The starting design is a nanobody that sits on an acidic, loop-rich face of a DUF551 domain-containing protein from Acinetobacter. All structures and binding effects described here are computational predictions, not measurements.

Target sequence: MEWISVEAEKPKRNKNVLLNCILRKNGRPLTCIGFWSIEPDEEPVFVLDDNFTELKGVTHWMPLPEPPKN

Starting nanobody: EVQLVESGGGVVQPGGSLRLSCAASGFSLRYHMMYWYRQAAGIERELIAAIVSKTSTIYVDSVKGRFTISRDNSENTMYLQMNSLRAEDTGLYYCARLARRIPSENPEDMGIWGQGTLVTVSS

This is the structural model for those sequences.
């Protein structure tokens, strides 16, 4: 699978995906798990799965791989 | 559309227990930081407990060991189990959802509030 630009397409709402972002402080890439959050009363944002905080600087996403086989 | 509804309040003797519910509709509660506040007469709303991550909860000192916050994602409902109730626990209890994805305990940063459920602890 290839990285998908967030400018080209957003992932499905509330589905965990791999996210690539560029940290504002140092310009370094970070890969993490998160989701595209859409709520009627909030602007859409990317959210870290672990702590529900907004992840800024997301550039690309990719579907999570299937679990390993037996 | 987006709504929180508290229930489970009532009159209870000191030392008693109550379980409050906060039913969410219009959004999935499991993906948000969620808060319980209370308001006694003549006082501003005060934080009492929160779910702030998948694995982390916080409690103010006055309720630690007595109150337990939890949620049932299949029912889209948050709970507050209140044990060993005291007269000072009397008040209107609110649940709230944070308006932004930046941690805050300030009531003005909550985007959604319920209507509140009244808890009265009296002998």
């Amino acid at each position: 699978m290839e990285w998908i630009s967030v400018e080209a397409e957003k992932p499905k709402r509330n589905k965990n995906v791999l996210l690539n972002c560029i940290l504002r402080k140092n310009g370094r890439p970070l890969t993490c798990i998160g989701f595209w959050s859409i709520e009627p009363d909030e602007e859409p944002v990317f959210v870290l799965d672990d702590n529900f905080t907004e992840l800024k600087g997301v550039t690309h996403w990719m579907p999570l791989p299937e679990p390993p086989k037996n | 559309e987006v709504q929180l509804v508290e229930s489970g309040g009532g009159v209870v003797q000191p030392g008693g227990s109550l379980r409050l519910s906060c039913a969410a509709s219009g959004f999935s509660l499991r993906y948000h930081m969620m808060y319980w506040y209370r308001q006694a007469a003549g006082i501003e709303r005060e934080l009492i407990a929160a779910i702030v991550s998948k694995t982390s909860t916080i409690y103010v000192d006055s309720v630690k060991g007595r109150f337990t916050i939890s949620r049932d994602n299949s029912e889209n409902t948050m709970y507050l189990q209140m044990n060993s109730l005291r007269a000072e626990d009397t008040g209107l209890y609110y649940c709230a959802r944070l308006a932004r994805r930046i941690p805050s305990e300030n009531p003005e940063d909550m985007g959604i509030w319920g209507q509140g459920t009244l808890v009265t602890v009296s002998s």

Numbering is sequential along each chain and follows no antibody scheme. In CDR1, Y31 rests against target N14 and F35, H32 hydrogen-bonds to target E39, and M33 lies against target F52. In CDR2, S53 meets target N51, while K54 forms a salt bridge with target D49 and a backbone hydrogen bond with target D50.

In CDR3, R97 pairs with target D41 and E42, and P103 leans on target T53. Binder R101 stretches across target V47, T53 and E54, hydrogen-bonding to S37 and the backbone of F52 and E54. From the framework, V2 touches target P40 and R71 touches target F52. This design is the current lead until a variant outranks it.

## Variant 1: R101Y

With R101Y in CDR3, the nanobody is predicted to bind worse than the starting design. Arginine lays a flexible chain along the target and still reaches target S37 with a hydrogen bond. A bulky, rigid phenol may fit that space poorly, although the variant cannot be placed reliably enough to tell.

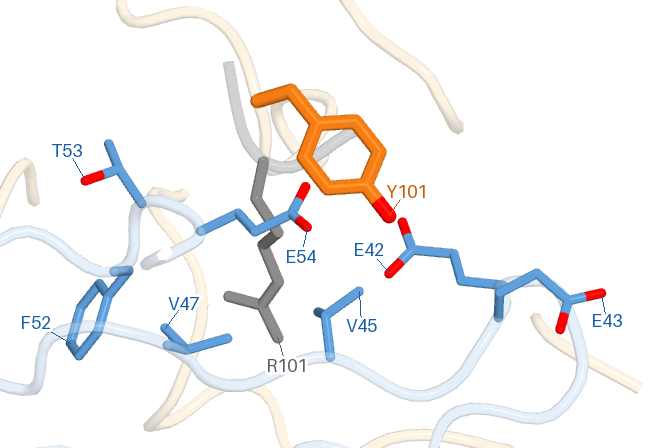
R101Y near target V47, F52, T53 and E54, with the old side chain in gray, the new one in orange and target residues in blue. These views use one predicted model apiece and draw its polar contacts as dashes; some don't hold up in repeat predictions, and the text doesn't count them.

## Variant 2: R97M/R101M/P103N

The CDR3 combination R97M/R101M/P103N ranks far lower than the current lead. Methionine cannot reproduce the salt bridges from binder R97 to target D41 and E42, and the proline that leaned on target T53 is gone too. Losing positive charge against an acidic surface is a plausible cause, but the new pose is uncertain.

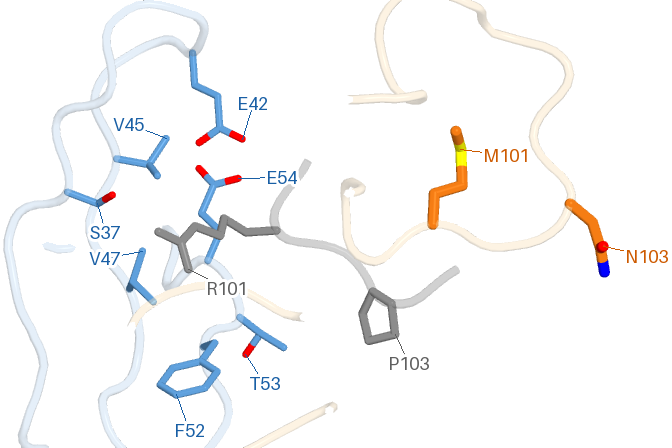
R101M and P103N, laid onto the earlier design's pose, near target S37, V47 and T53.

## Variant 3: Y31Q/S53G/R101Y

Y31Q/S53G/R101Y changes all three CDRs and scores below the current lead. It removes the aromatic ring that lay on target F35 and the serine side chain beside target N51. No dependable pose emerges, and since R101Y is unfavorable alone, the result says little about the other two mutations.

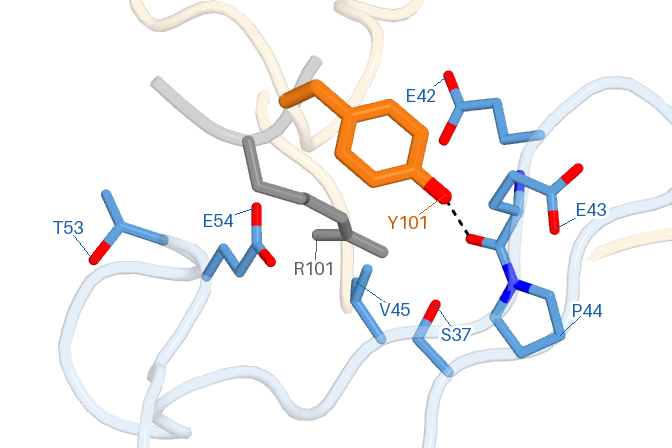
R101Y among target S37, E42, V45, T53 and E54.

## Variant 4: A99S

A99S, in CDR3, is predicted to destabilize the complex. The alanine only grazes target E42, and serine adds just a hydroxyl group. With the variant's position on the target unresolved, the contacts do not explain the loss.

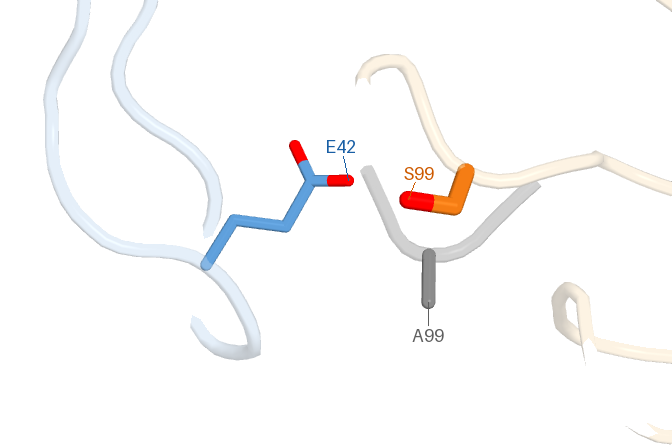
A99S beside target E42.

## Variant 5: R101H

R101H ranks about level with the current lead and is not adopted. Histidine gives up the hydrogen bond to target S37 but still lies against V47, T53 and E54, and keeps the bonds to the target backbone at F52 and E54. In this design the S37 bond therefore seems dispensable, provided the rest of the fit survives.

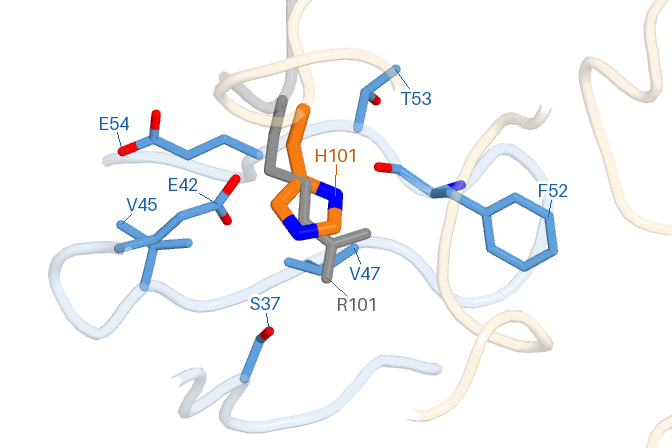
R101H with target S37, V47, F52, T53 and E54.

## Variant 6: K54S/R101E/I112Y

Predicted binding is far worse for K54S/R101E/I112Y. K54S removes the partner of target D49, R101E puts a carboxylate where arginine lay beside target E54, and I112Y enlarges a residue that brushed target D41. Charge repulsion is a reasonable suspect, though there is no trustworthy pose to check it against.

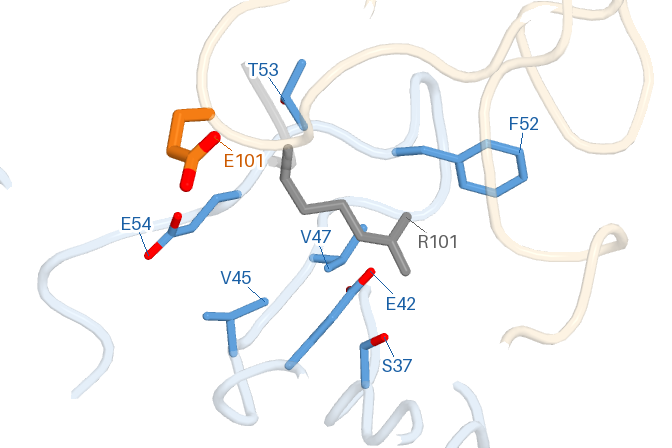
R101E near target S37, E42, V47 and E54.

## Variant 7: K54V/A99R/R101S/I112N

K54V/A99R/R101S/I112N ranks lower than the current lead. An arginine at binder position 99 could in principle pair with target E42, but the variant also loses the lysine that bridged to target D49 and the long side chain that covered target V47. The added charge apparently does not offset the other changes, and the new contacts remain uncertain.

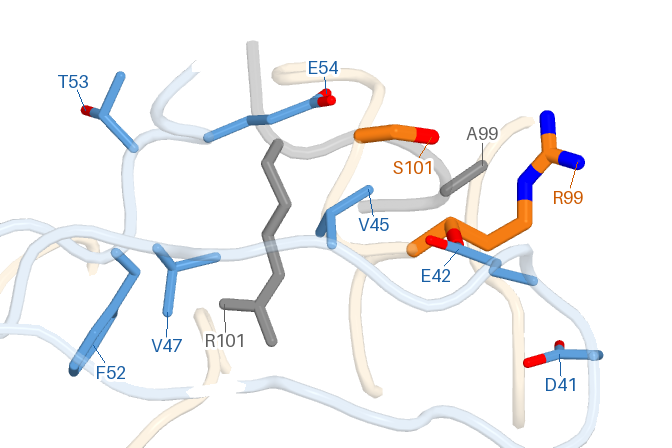
R101S and A99R near target D41, E42, V47 and E54.

## Variant 8: G26W

G26W in CDR1 leaves predicted binding essentially unchanged, so the current lead stays. Glycine only skims target E39 and P40, and tryptophan does no more. A large side chain at the rim seems to add little unless it finds a surface to cover.

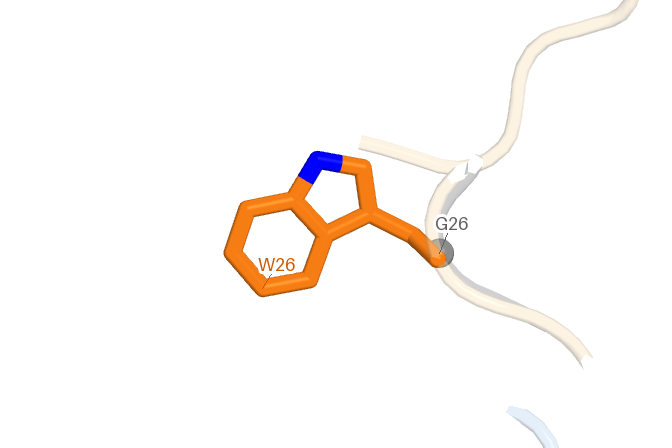
G26W, with no target residue close enough to be drawn.

## Variant 9: M33R

M33R in CDR1 is predicted to bind far better and becomes the current lead. Arginine keeps methionine's contact with target F52 and adds a hydrogen bond to the backbone of target N51. Elsewhere, binder R100 gains a backbone hydrogen bond to target E42, while CDR2 loses its packing against target N51 and its backbone bond to D50.

Arginine probably suits this site because its aliphatic stem can cover a ring while its tip brings hydrogen-bond donors and positive charge to an acidic region.

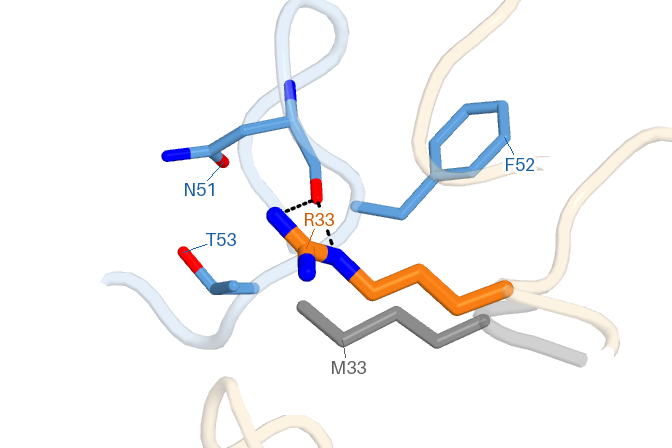
M33R against target N51, F52 and T53.

## Variant 10: Y31R/A99S/E105L/N106S

Y31R/A99S/E105L/N106S scores above the current lead, and all four mutations are carried forward. Binder R31 retains tyrosine's packing against target N14 and F35 and adds a hydrogen bond to the N14 backbone. Binder R33 now reaches target T53, and CDR2 recovers the contacts it had just lost.

Binder positions 105 and 106 make no lasting contact, and S99 stays at the fringe of target E42. Y31R is the most visible change, but it is not tested alone. A99S, unfavorable by itself earlier, may simply be a passenger.

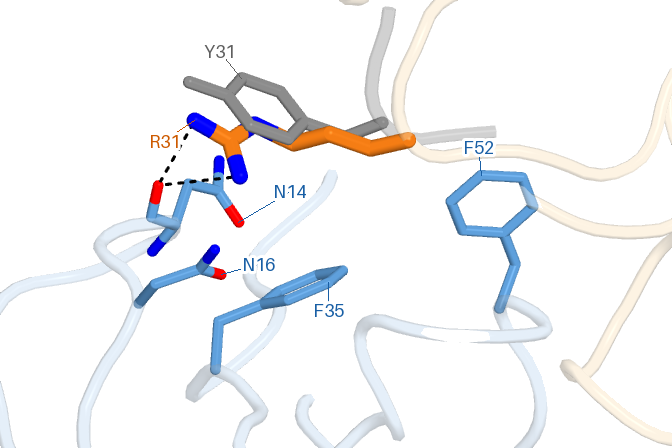
Y31R with target N14, N16, F35 and F52.

## Variant 11: V52I/S53D/L98V/S99Y

Together, V52I/S53D/L98V/S99Y are predicted to destabilize the complex. Binder D53 still meets target N51, and the other new side chains make only glancing contact. Binder K54 loses its packing and backbone bond with target D50, while R31 trades packing against target N14 for a hydrogen bond to N16. An aspartate near target D49 and D50 may unsettle CDR2, though its effect is not isolated.

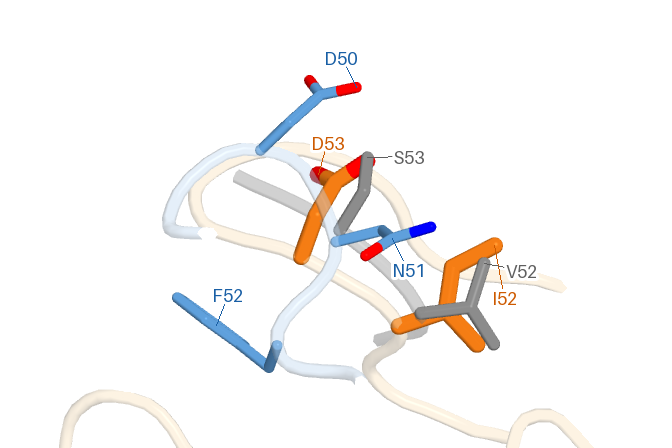
S53D and V52I beside target D50, N51 and F52.

## Variant 12: R31Y/R33I/R101H/P103Y

R31Y/R33I/R101H/P103Y scores far below the current lead. Binder Y31 and I33 still cover target F35 and F52 respectively, but the hydrogen bonds to the target backbone at N14 and N51 disappear. Binder positions 33 and 103 lose their packing against target T53, and R100 loses its bond to target E42. Since binder H101 keeps most of arginine's contacts and was tolerated earlier, the other mutations are the likelier causes.

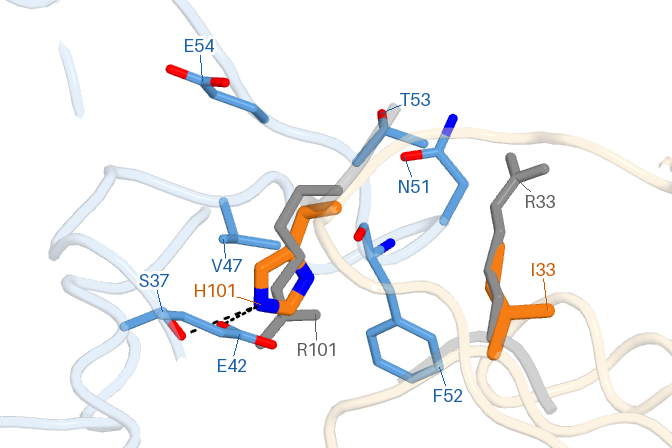
R101H and R33I near target S37, V47, N51, F52 and T53.

## Variant 13: L29S/L98P/I102S

L29S/L98P/I102S ranks higher and takes over as the current lead. The new residues hardly meet the target: S29 has no stable contact, P98 grazes target E42, and S102 just reaches target T53.

The main changes occur at their neighbors. Binder R31 gains a hydrogen bond to target N16 and a salt bridge to D49, giving up its packing against N14. Binder R101 gains a salt bridge to target E39 and releases the F52 backbone. The mutations may reshape the loops so that these arginines are better placed.

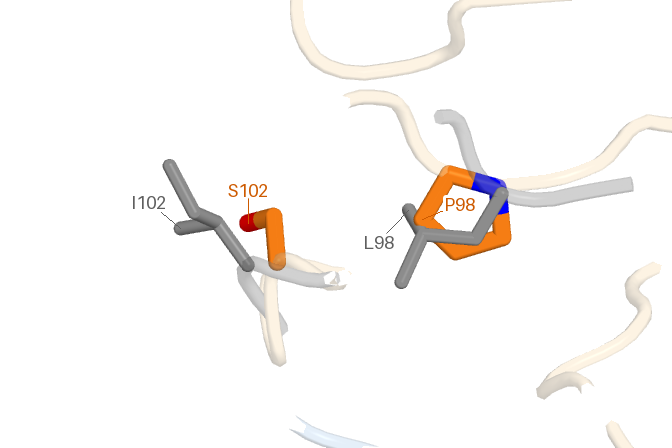
L98P and I102S, with no target residue near enough to be drawn.

## Variant 14: R31N/K54Y/R100N/R101L

The variant R31N/K54Y/R100N/R101L is predicted to bind far worse. Four positive side chains become neutral, including those that formed salt bridges with target D49 and E39. Its placement on the target is unreliable, but the outcome is consistent with an interface that depends on complementary charge.

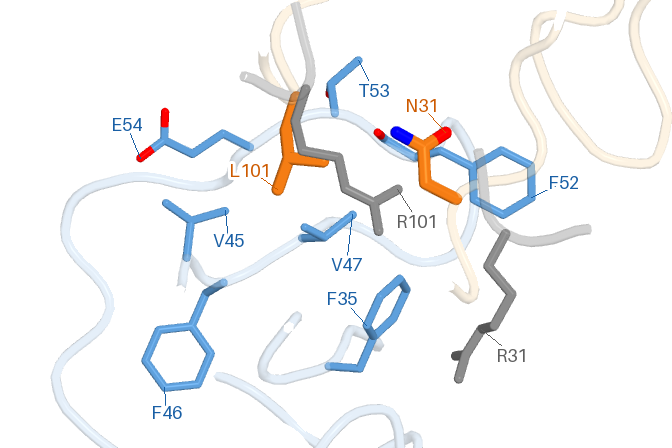
R101L and R31N, laid onto the earlier design's pose, near target F35, V47, F52 and E54.

## Variant 15: R101M

On its own, R101M ranks far lower than the current lead. Arginine lies against target F35, V47, T53 and E54 and bonds with S37 and E39, whereas methionine retains only a faint contact with E54. Binder R100 picks up contacts with target F35 and S37, apparently without making up the loss. A long, flexible side chain seems insufficient here without a polar end.

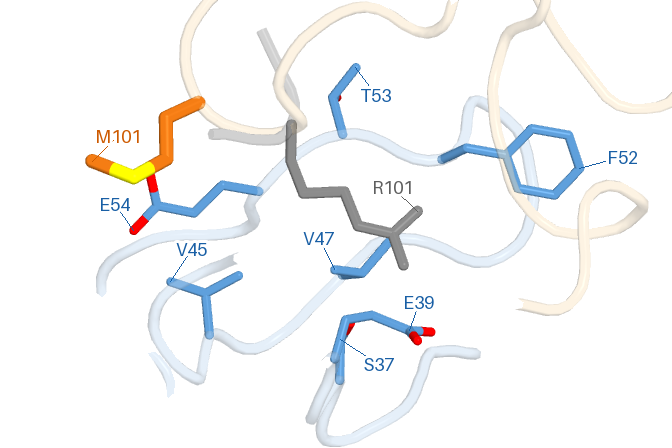
R101M with target S37, E39, V47, T53 and E54.

## Variant 16: H32L

H32L in CDR1 is predicted to destabilize the complex severely. Histidine both rests against target E39 and hydrogen-bonds to it, while leucine has no donor to offer a carboxylate. This suggests that the polar pairing matters, although leucine's own contacts cannot be assigned with confidence.

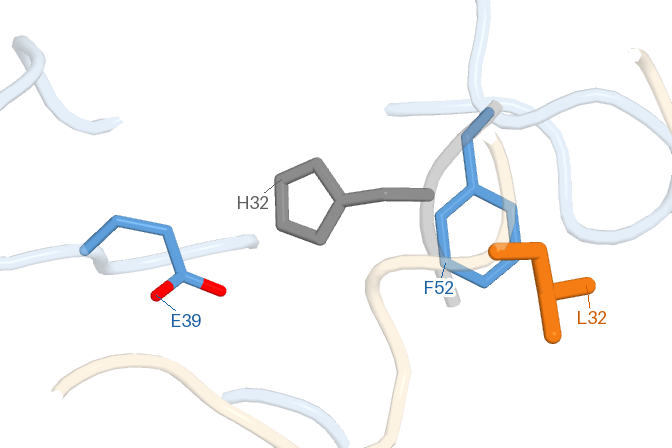
H32L near target E39 and F52.

## Variant 17: R101S

R101S scores far below the current lead. Serine is polar but short, and of arginine's network only a marginal contact with target E54 remains. Binder R100 again moves in, meeting target F35 and V47 and hydrogen-bonding to S37. Taken with the methionine result, this implies that the position needs both reach and polarity.

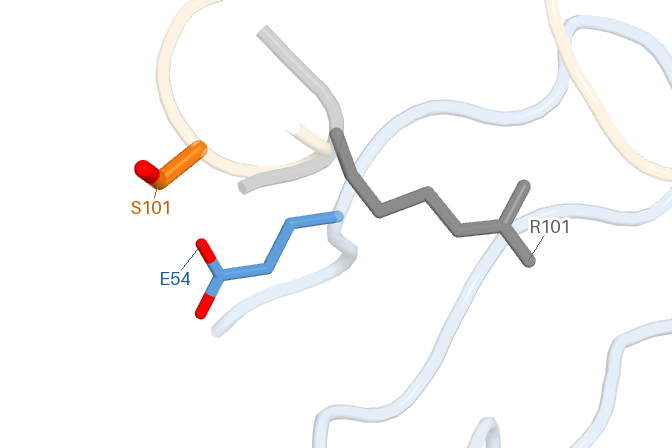
R101S beside target E54, with the old binder laid onto the new pose.

## Variant 18: F27N/R31M/R97K/R100N

With F27N/R31M/R97K/R100N, predicted binding is much worse. Methionine cannot replace the polar bonds from binder R31 to target N16 and D49. Lysine keeps the charge at binder position 97 but may span target D41 and E42 less well. Binder F27 had only brushed target E39, and R100 had made a backbone bond to target E42. Without a settled pose, no single mutation can be blamed.

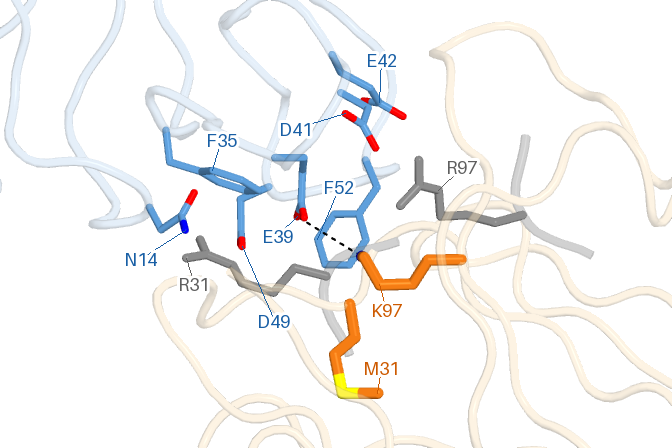
R31M and R97K near target N14, F35, D41, E42 and D49.

## Variant 19: R33Y

R33Y ranks far lower than the current lead. Tyrosine still covers target F52 but no longer reaches T53. Further away, binder P103 also loses its packing against target T53, and R101 loses its salt bridge to target E39. In the current lead, R33 no longer shows the hydrogen bond to target N51, so arginine's advantage more likely lies in its charge and flexible reach.

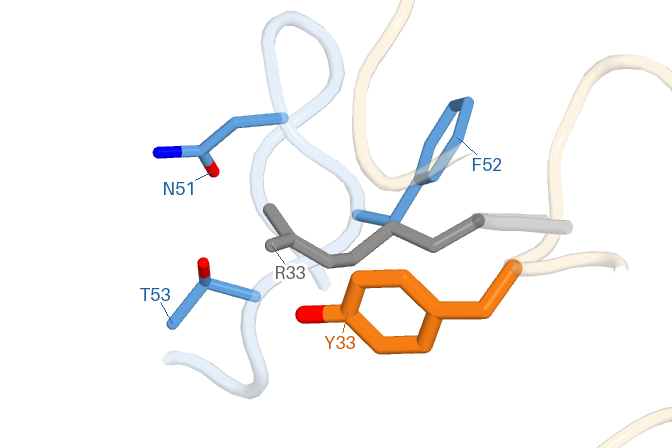
R33Y against target N51, F52 and T53.

## The final design

The best design overall is variant 13, which carries L29S/Y31R/M33R/L98P/A99S/I102S/E105L/N106S relative to the start. It is predicted to bind far better than the starting nanobody, and its interface is modelled with confidence.

Final nanobody: EVQLVESGGGVVQPGGSLRLSCAASGFSSRRHRMYWYRQAAGIERELIAAIVSKTSTIYVDSVKGRFTISRDNSENTMYLQMNSLRAEDTGLYYCARPSRRSPSLSPEDMGIWGQGTLVTVSS

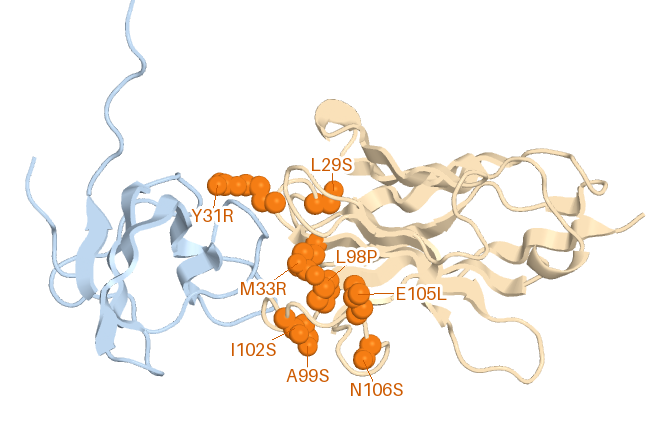
The final complex, with the target in pale blue, the binder in pale orange and the side chains that differ from the start as orange spheres.

## What this target wants

The predictions favor long, positively charged side chains that lie across the target's F35, V47 and F52, with acidic loops close by. The clearest cases are arginine at binder position 33, against target F52 and T53, and at position 101, reaching target S37 and E39. Histidine is tolerated at 101 in the starting design, and at binder position 32 it is strongly preferred to leucine as a partner for target E39.

Binder R31 and K54 pair with target D49, and binder R97 pairs with target D41 and E42. The predictions favor keeping all three, though they are only ever mutated in combination. Binder S29, P98 and S102 are favored as a group, perhaps for how they position the contacting residues.

The changes to avoid, on these predictions, are tyrosine, methionine or serine at binder position 101, tyrosine at 33, leucine at 32, and the removal of several positive charges at once. Acidic residues at 53 or 101 also look unfavorable, on weaker evidence, and extra bulk at 26 brings no predicted gain.